# Swapping side chains on a nanobody against a DUF2294 protein

The target was a DUF2294 domain-containing protein from Cyanophyceae: MVAEPTRGQLERALGQRIQTIFRDRIGQRPAKAVCQMFDESLTIVLEDTTSPAERTLIDSGKTEIAKQLRLHLQESIKDALKVEIAQIVEQEVLAVLVDADLDSGYASVTAILQAPPSVRDPQSIPKLKRDRLEGASEPSFD

The starting nanobody, numbered sequentially along the chain, was: QVQLQESGGGLVQPGGSLRLSCAASGTSIGTFGMGWYRQAPGKERELVASILRKGKTAYAESVEGRFTISRDNVKNTLYLQMNSLKPEDTAMYYCRDYFYGSWGQGTQVTVSS

Predicted structure:
Amino acid sequence: MVAEPTRGQLERALGQRIQTIFRDRIGQRPAKAVCQMFDESLTIVLEDTTSPAERTLIDSGKTEIAKQLRLHLQESIKDALKVEIAQIVEQEVLAVLVDADLDSGYASVTAILQAPPSVRDPQSIPKLKRDRLEGASEPSFD
Amino acid sequence: QVQLQESGGGLVQPGGSLRLSCAASGTSIGTFGMGWYRQAPGKERELVASILRKGKTAYAESVEGRFTISRDNVKNTLYLQMNSLKPEDTAMYYCRDYFYGSWGQGTQVTVSS
């Protein structure tokens, strides 16, 4: 039986793919990438993302230039991120948000999906408990 | 990890047909989506056809109606049937797995009279 991927398999594939995209497009392969899925979204936290070029700029007192470089690079890769994420999770990606902190080297990628990904155990993906937060109707929890 | 090996390319006259194969190893081909891409000299690699885990297919407008993507889970092989070939279909053809992001090494298709 060919089964759907597990949540963990998708999260690992997403982390590895984003590391590759950062290497190729930002100029630095993150040392670590951790993906978490939640409801119709996913977030990937990346460590050690500051490139040698950016570090050189920061070390020479040109932090604002480094920040502007990173902002433009991140905007330029959003379409690629949408395509690659959609290919892995097989869901339309409605939006991608990217931000970074060059001093700490952390970056994040958040993707908003049309629907939760198809996985072998769909209850493994945490869900927002909207019925409890909205209060308009009694929640039905199973 | 998945390893991909394309085959079936060659020289063909306009109007002819070829069937490309992409043999996969390391995991079952039915576990993930896949696609065929092509790259002509001096051009960027472009999507030709894709097939999702559940079998949904999509095609580039330039090949729709002429090319058919399919897969055989028993042989663990992805196929691209190319009919009514035109000179502009000349390119190196690659298969890609969407889950791990792996590419094959490519197979050359040349359409000329």

All structures and effects on binding described here were computed, and none has been tested in an experiment.

## Trial 1: R53N, Y98Q and Y100E

For the variant combining R53N, Y98Q and Y100E, predicted binding deteriorated sharply. In the parent, R53 in CDR2 formed salt bridges with the target's E4 and E90 and lay against its P5. In CDR3, Y98 rested on the target's Q87, while Y100 only grazed its R17.

The variant had no reliable modeled pose. Asparagine lacks arginine's reach and charge, so losing the salt bridges was a plausible cause, but the three swaps could not be judged separately. The starting design remained the parent.

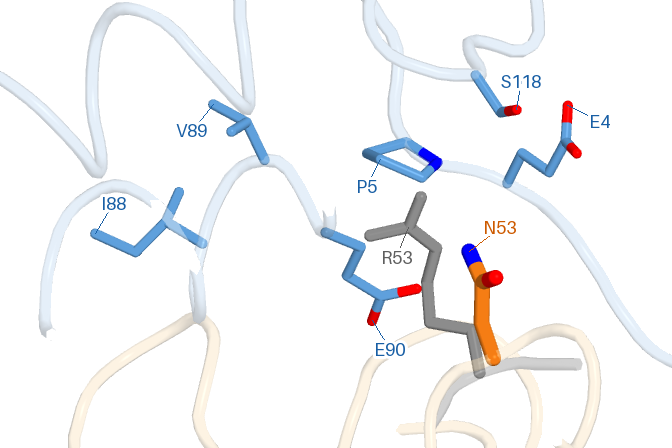
R53N with target residues including E4, P5, E90 and S118, showing the old side chain in gray, the new one in orange and the target's residues in blue. The close-ups each come from a single predicted structure, whose polar contacts are dashed; a bond that most other predictions lack is treated as absent in the text.

## Trial 2: T31S, F32H and L52F

Together, T31S, F32H and L52F left the nanobody a stronger predicted binder. In CDR1, S31 still brushed the target's V2 and A3 but no longer its P5, and H32 skimmed the target's E90 as phenylalanine had. In CDR2, F52 took over leucine's packing against E90, and the neighboring R53 gained packing on the target's E4.

A broad ring may have covered the glutamate's carbon chain better than leucine did, although no swap could take the credit alone. All three were carried into the new parent.

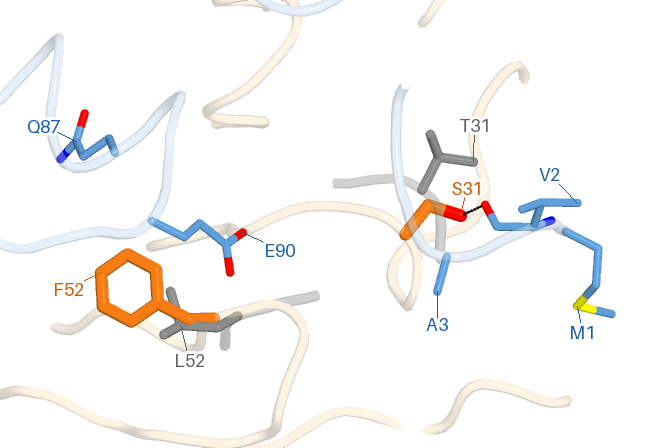
T31S and L52F with the target's M1, V2, A3, Q87 and E90.

## Trial 3: F52L, R96L and Y98I

Our model estimated that F52L, R96L and Y98I greatly diminished binding, and it could not place the variant with confidence. Besides undoing the swap at binder position 52, this set replaced the ring lying on the target's Q87 and removed the charge of R96. That CDR3 arginine had formed a salt bridge with the target's E84, despite sitting near the target's positively charged R17. Leucine could offer no such bridge, which may have contributed. The parent was kept.

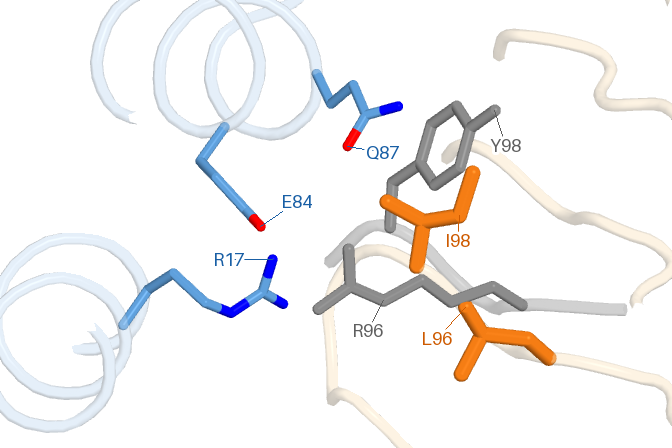
Y98I and R96L with the target's R17, E84 and Q87.

## Trial 4: S31G, G33K and R53S

On a quick computational pass, S31G, G33K and R53S seemed to hurt binding badly. S31 had touched the target only lightly, but the binder's G33 and R53 both made backbone hydrogen bonds to the target's E90, and R53 added a salt bridge.

No dependable pose emerged. Lysine might look like a good partner for E90, but it put a long side chain where there had been none, while serine removed the existing charge pairing. Either could have mattered, and none of the swaps was kept.

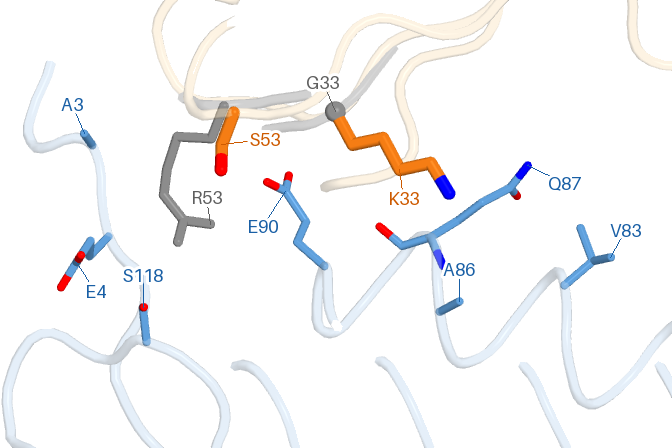
R53S and G33K, with the variant laid onto the earlier design's pose, beside target residues including E4, Q87, E90 and S118.

## Trial 5: Y100N

If tested, Y100N would be expected to come out far behind the parent. The binder's Y100 had made only glancing contact with the target's R17, yet with asparagine there the model found no convincing pose. So light a contact did not explain so large a loss. Perhaps the ring helped support the shape of CDR3. Tyrosine stayed.

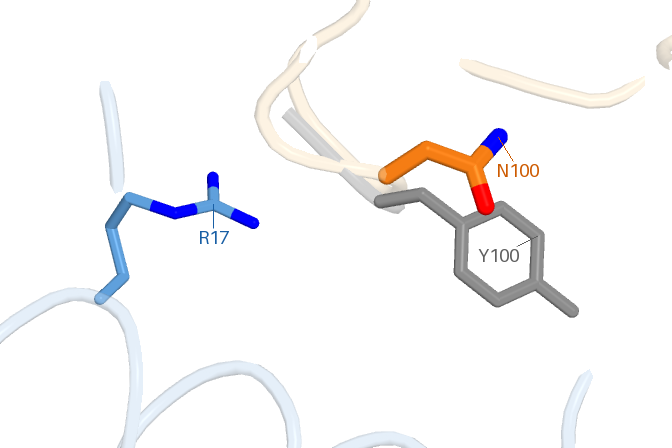
Y100N with the target's R17.

## Trial 6: R96I

For the R96I variant, binding to the target probably weakened, according to the prediction. Isoleucine removed the like-charge encounter with the target's R17, but also the salt bridge to its E84. Elsewhere, hydrogen bonds disappeared between the binder's G33, Y37 and Y98 and the target's E90, Q87 and R17, respectively.

New contacts formed: the binder's L47 and F52 packed on the target's V83 and A86, and its S50 hydrogen-bonded to Q87. This reshuffling suggested that the salt bridge had helped hold the nanobody in position, and was worth the nearby repulsion. R96 was retained.

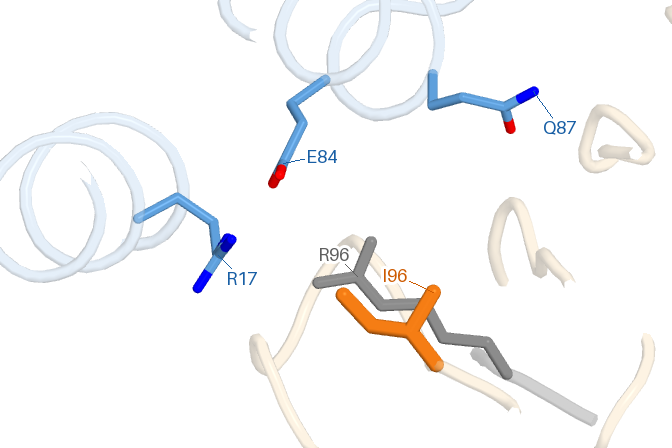
R96I with the target's R17, E84 and Q87.

## Trial 7: G33S

G33S left the nanobody a much weaker predicted binder, without a trustworthy pose. Glycine at this CDR1 position had hydrogen-bonded to the target's E90 through its backbone. Serine could make the same bond in principle, so the likelier problem was too little room for a side chain, or a backbone shape that suited glycine. That reading also fit the lysine variant in trial 4. The parent kept G33.

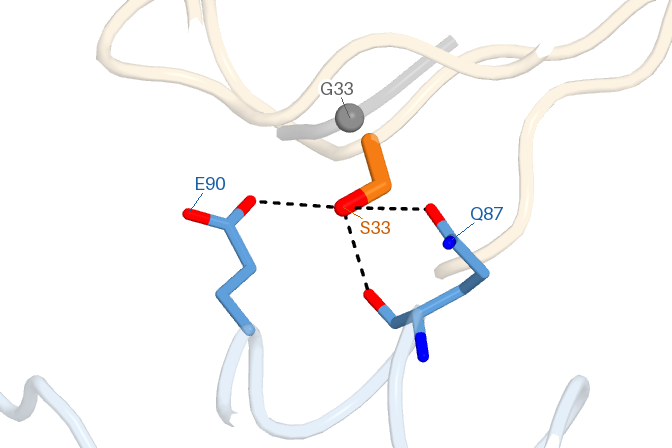
G33S with the target's Q87 and E90.

## Trial 8: Y98T

Our model estimated that Y98T made little difference to binding. Like tyrosine, threonine packed on the target's Q87 and kept the backbone hydrogen bond to its R17. The binder's F99 picked up contact with the target's I88, while Y37 lost its hydrogen bond to Q87 and R53 its packing on the target's E4.

Binder position 98 apparently did not require a ring. With no clear gain, however, the swap was not adopted.

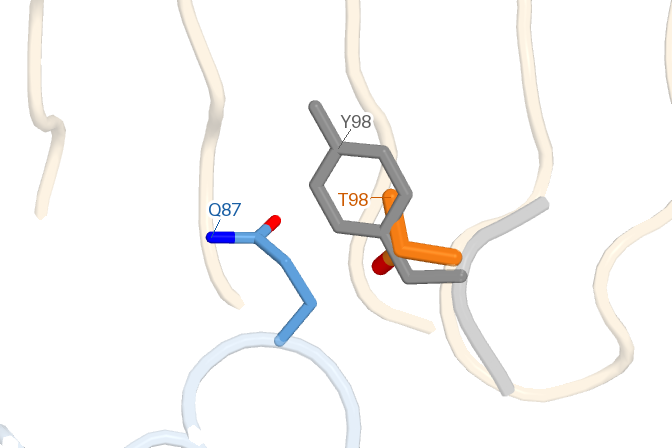
Y98T with the target's Q87.

## Trial 9: Y98R, F99P and G101S

A quick look at the prediction for Y98R, F99P and G101S suggested severe harm to binding, with no credible pose. In the parent, F99 lay against the target's P5, Q9, L10 and A13 and hydrogen-bonded through its backbone to the target's R17, which G101 just brushed.

Proline would offer less nonpolar reach and constrain the CDR3 backbone, but its effect was entangled with those of the other two swaps. The parent stood.

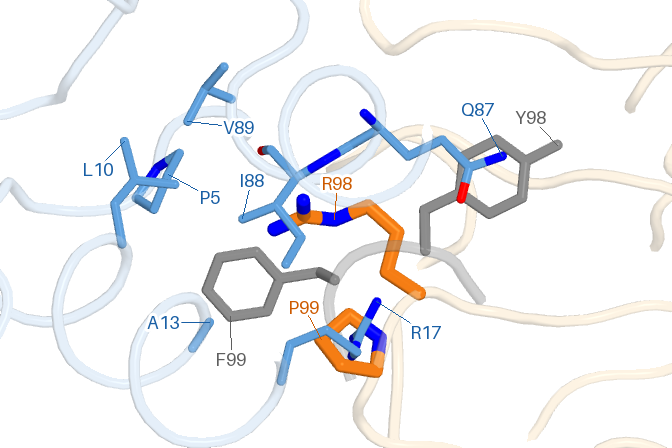
F99P and Y98R, with the variant laid onto the earlier design's pose, beside target residues including P5, L10, A13, R17 and Q87.

## Trial 10: Y98R

In a test, Y98R alone should fall well short of the parent, going by the model. Arginine preserved both the backbone bond to the target's R17 and the packing on its Q87. The binder's R96 even gained a hydrogen bond to Q87, and F99 reached the target's I88, though R53 stopped packing on the target's E4.

These contacts did not account for the large drop. Extra positive charge near the binder's R96 and the target's R17 was one possible cause. The swap was dropped.

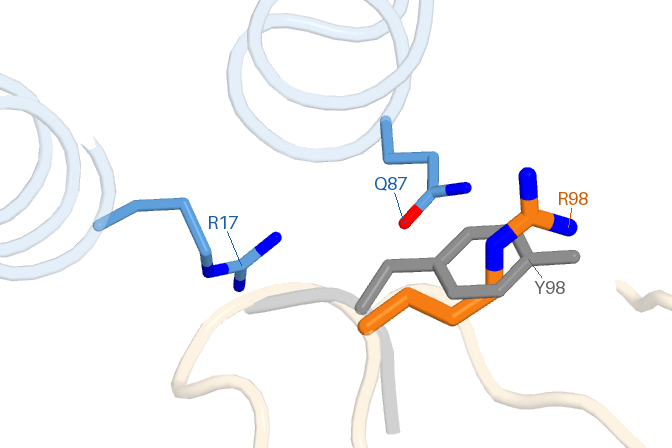
Y98R with the target's R17 and Q87.

## Trial 11: S31Q, R96Y and Y98S

For the variant with S31Q, R96Y and Y98S, computed binding fell steeply, and its placement on the target was uncertain. Glutamine added bulk near the target's V2 and A3, tyrosine could not replace the salt bridge to its E84, and serine offered little surface to its Q87. The result agreed with the earlier losses on replacing the binder's R96, without isolating that swap. Nothing was carried forward.

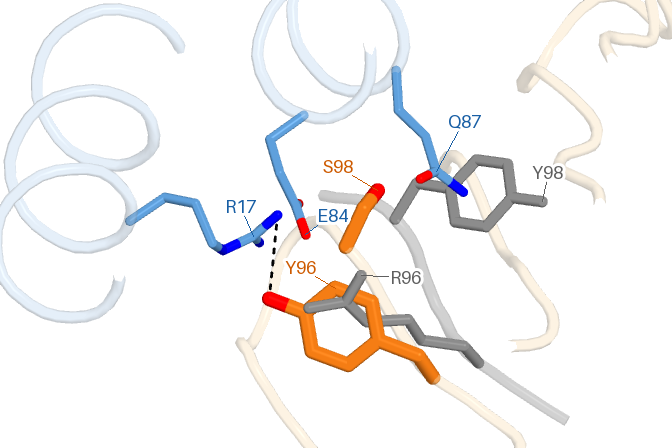
R96Y and Y98S with the target's R17, E84 and Q87.

## Trial 12: Y98E

Y98E made the nanobody a weaker binder in the prediction. Glutamate kept the backbone bond to the target's R17 and still lay on its Q87, but brought a negative charge close to its E84, where repulsion was likely. With both oppositely charged target residues nearby, binder position 98 seemed to suit an uncharged side chain, consistent with threonine being tolerated and arginine faring poorly. The parent was unchanged.

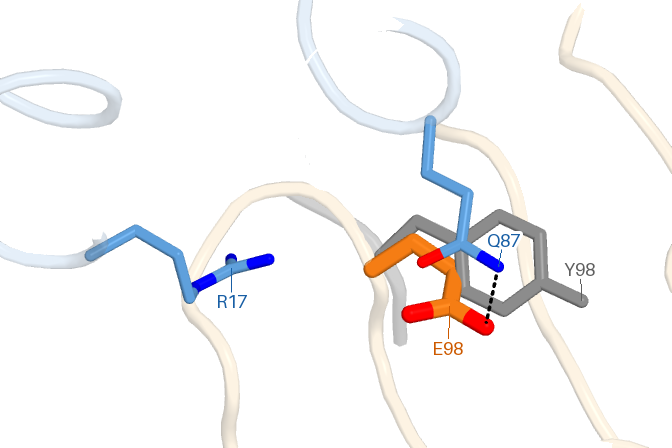
Y98E with the target's R17 and Q87.

## Trial 13: F99L

Our model estimated that F99L boosted binding. Leucine retained the packing on the target's P5, L10 and A13 and the backbone bond to its R17, giving up the packing on its Q9. Meanwhile, a hydrogen bond to the target's S118 passed from the binder's K54 to R53.

The smaller, branched side chain may have fit this nonpolar patch more comfortably than a flat ring, even while touching less of the target. F99L joined the swaps from trial 2 in the new parent.

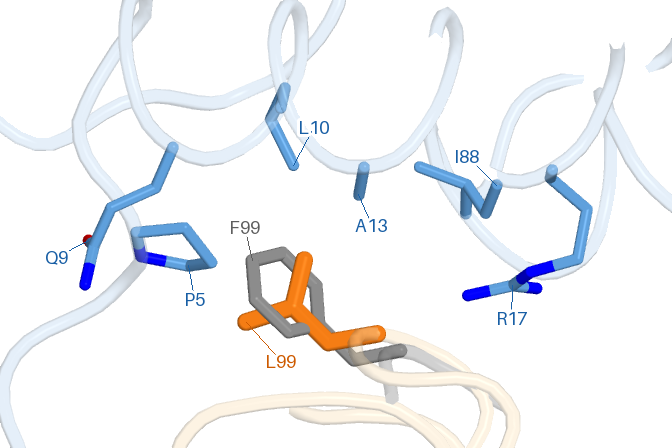
F99L with the target's P5, Q9, L10, A13, R17 and I88.

## Trial 14: S31A, F52M and Y98R

At first pass, S31A, F52M and Y98R seemed very damaging to modeled binding. A31 still skimmed the target's N-terminus, M52 packed on its E90, and R98 kept tyrosine's contacts. The binder's R53, however, lost its salt bridge and packing with the target's E4 and its hydrogen bond to S118, instead contacting the target's P5, E90 and I88 backbone.

Y98R had been costly alone and was the natural suspect, though the other swaps could have contributed. The set was discarded.

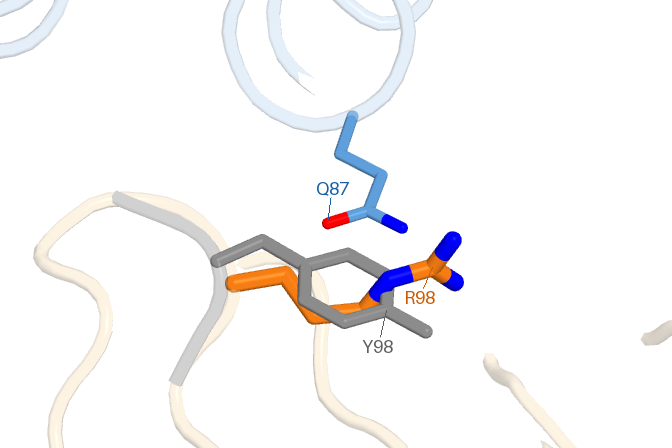
Y98R with the target's Q87.

## Trial 15: Y100F

If tested, Y100F would be expected to finish about level with the parent. Tyrosine had lightly touched the target's Q9 and R17, and phenylalanine brushed only R17. Set beside Y100N, this suggested that the ring or its bulk mattered at binder position 100, while the hydroxyl was dispensable. The parent kept its tyrosine.

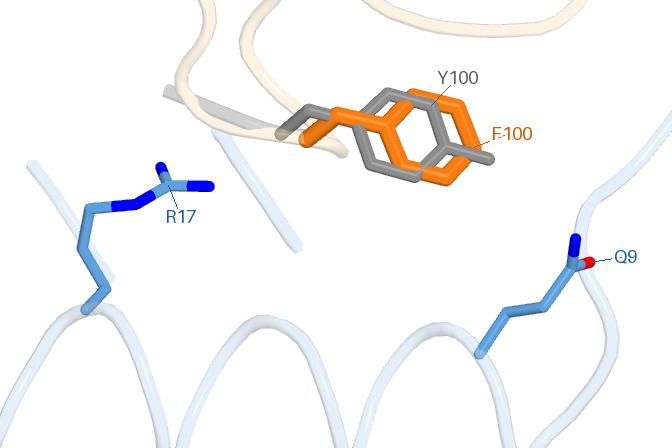
Y100F with the target's Q9 and R17.

## Trial 16: I29V, G30S and Y98F

For the variant carrying I29V, G30S and Y98F, predicted binding stayed essentially unchanged. Binder position 29 in CDR1 had no consistent target contact before or after, and S30 lost glycine's faint touch on the target's V2. F98 preserved the contacts with the target's R17 and Q87, again fitting a preference for uncharged side chains there. These swaps were not adopted.

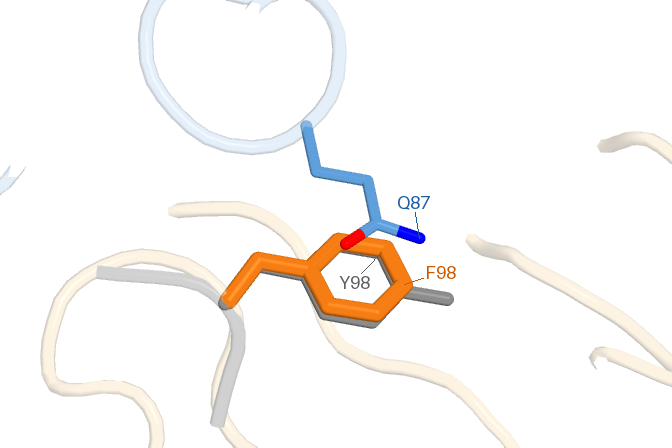
Y98F with the target's Q87.

## What this target wants from a binder

The best design came from trial 13 and carried T31S, F32H, L52F and F99L. It was predicted to bind far better than the starting nanobody, with moderate confidence in the modeled interface.

Its sequence was: QVQLQESGGGLVQPGGSLRLSCAASGTSIGSHGMGWYRQAPGKERELVASIFRKGKTAYAESVEGRFTISRDNVKNTLYLQMNSLKPEDTAMYYCRDYLYGSWGQGTQVTVSS

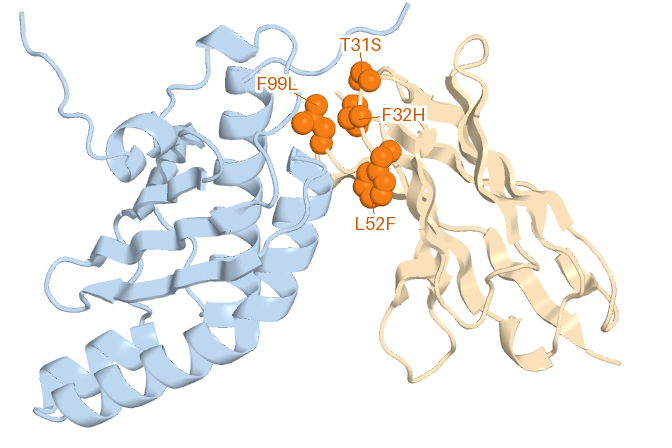
The whole final complex, with the target in pale blue, the binder in pale orange and side chains that differ from the start as orange spheres.

Around the target's acidic E4 and E90, the predictions favored glycine at binder position 33 for a close backbone contact, F52 for packing, and the long, positive R53, which also reached the target's S118. The evidence for F52 and R53 came only from contacts and combined swaps. Along the target's helices, the predictions favored R96 to pair with E84, while the framework's Y37 hydrogen-bonded to Q87.

In the rest of CDR3, they favored an uncharged residue at 98 against the target's Q87, leucine at 99 against its P5, L10 and A13, and an aromatic ring at 100. The backbones of binder residues 98 and 99 held the target's R17. The changes to avoid, by these predictions, were adding a side chain at 33, removing the charge at 96, introducing either charge at 98, and trading the ring at 100 for a small polar group.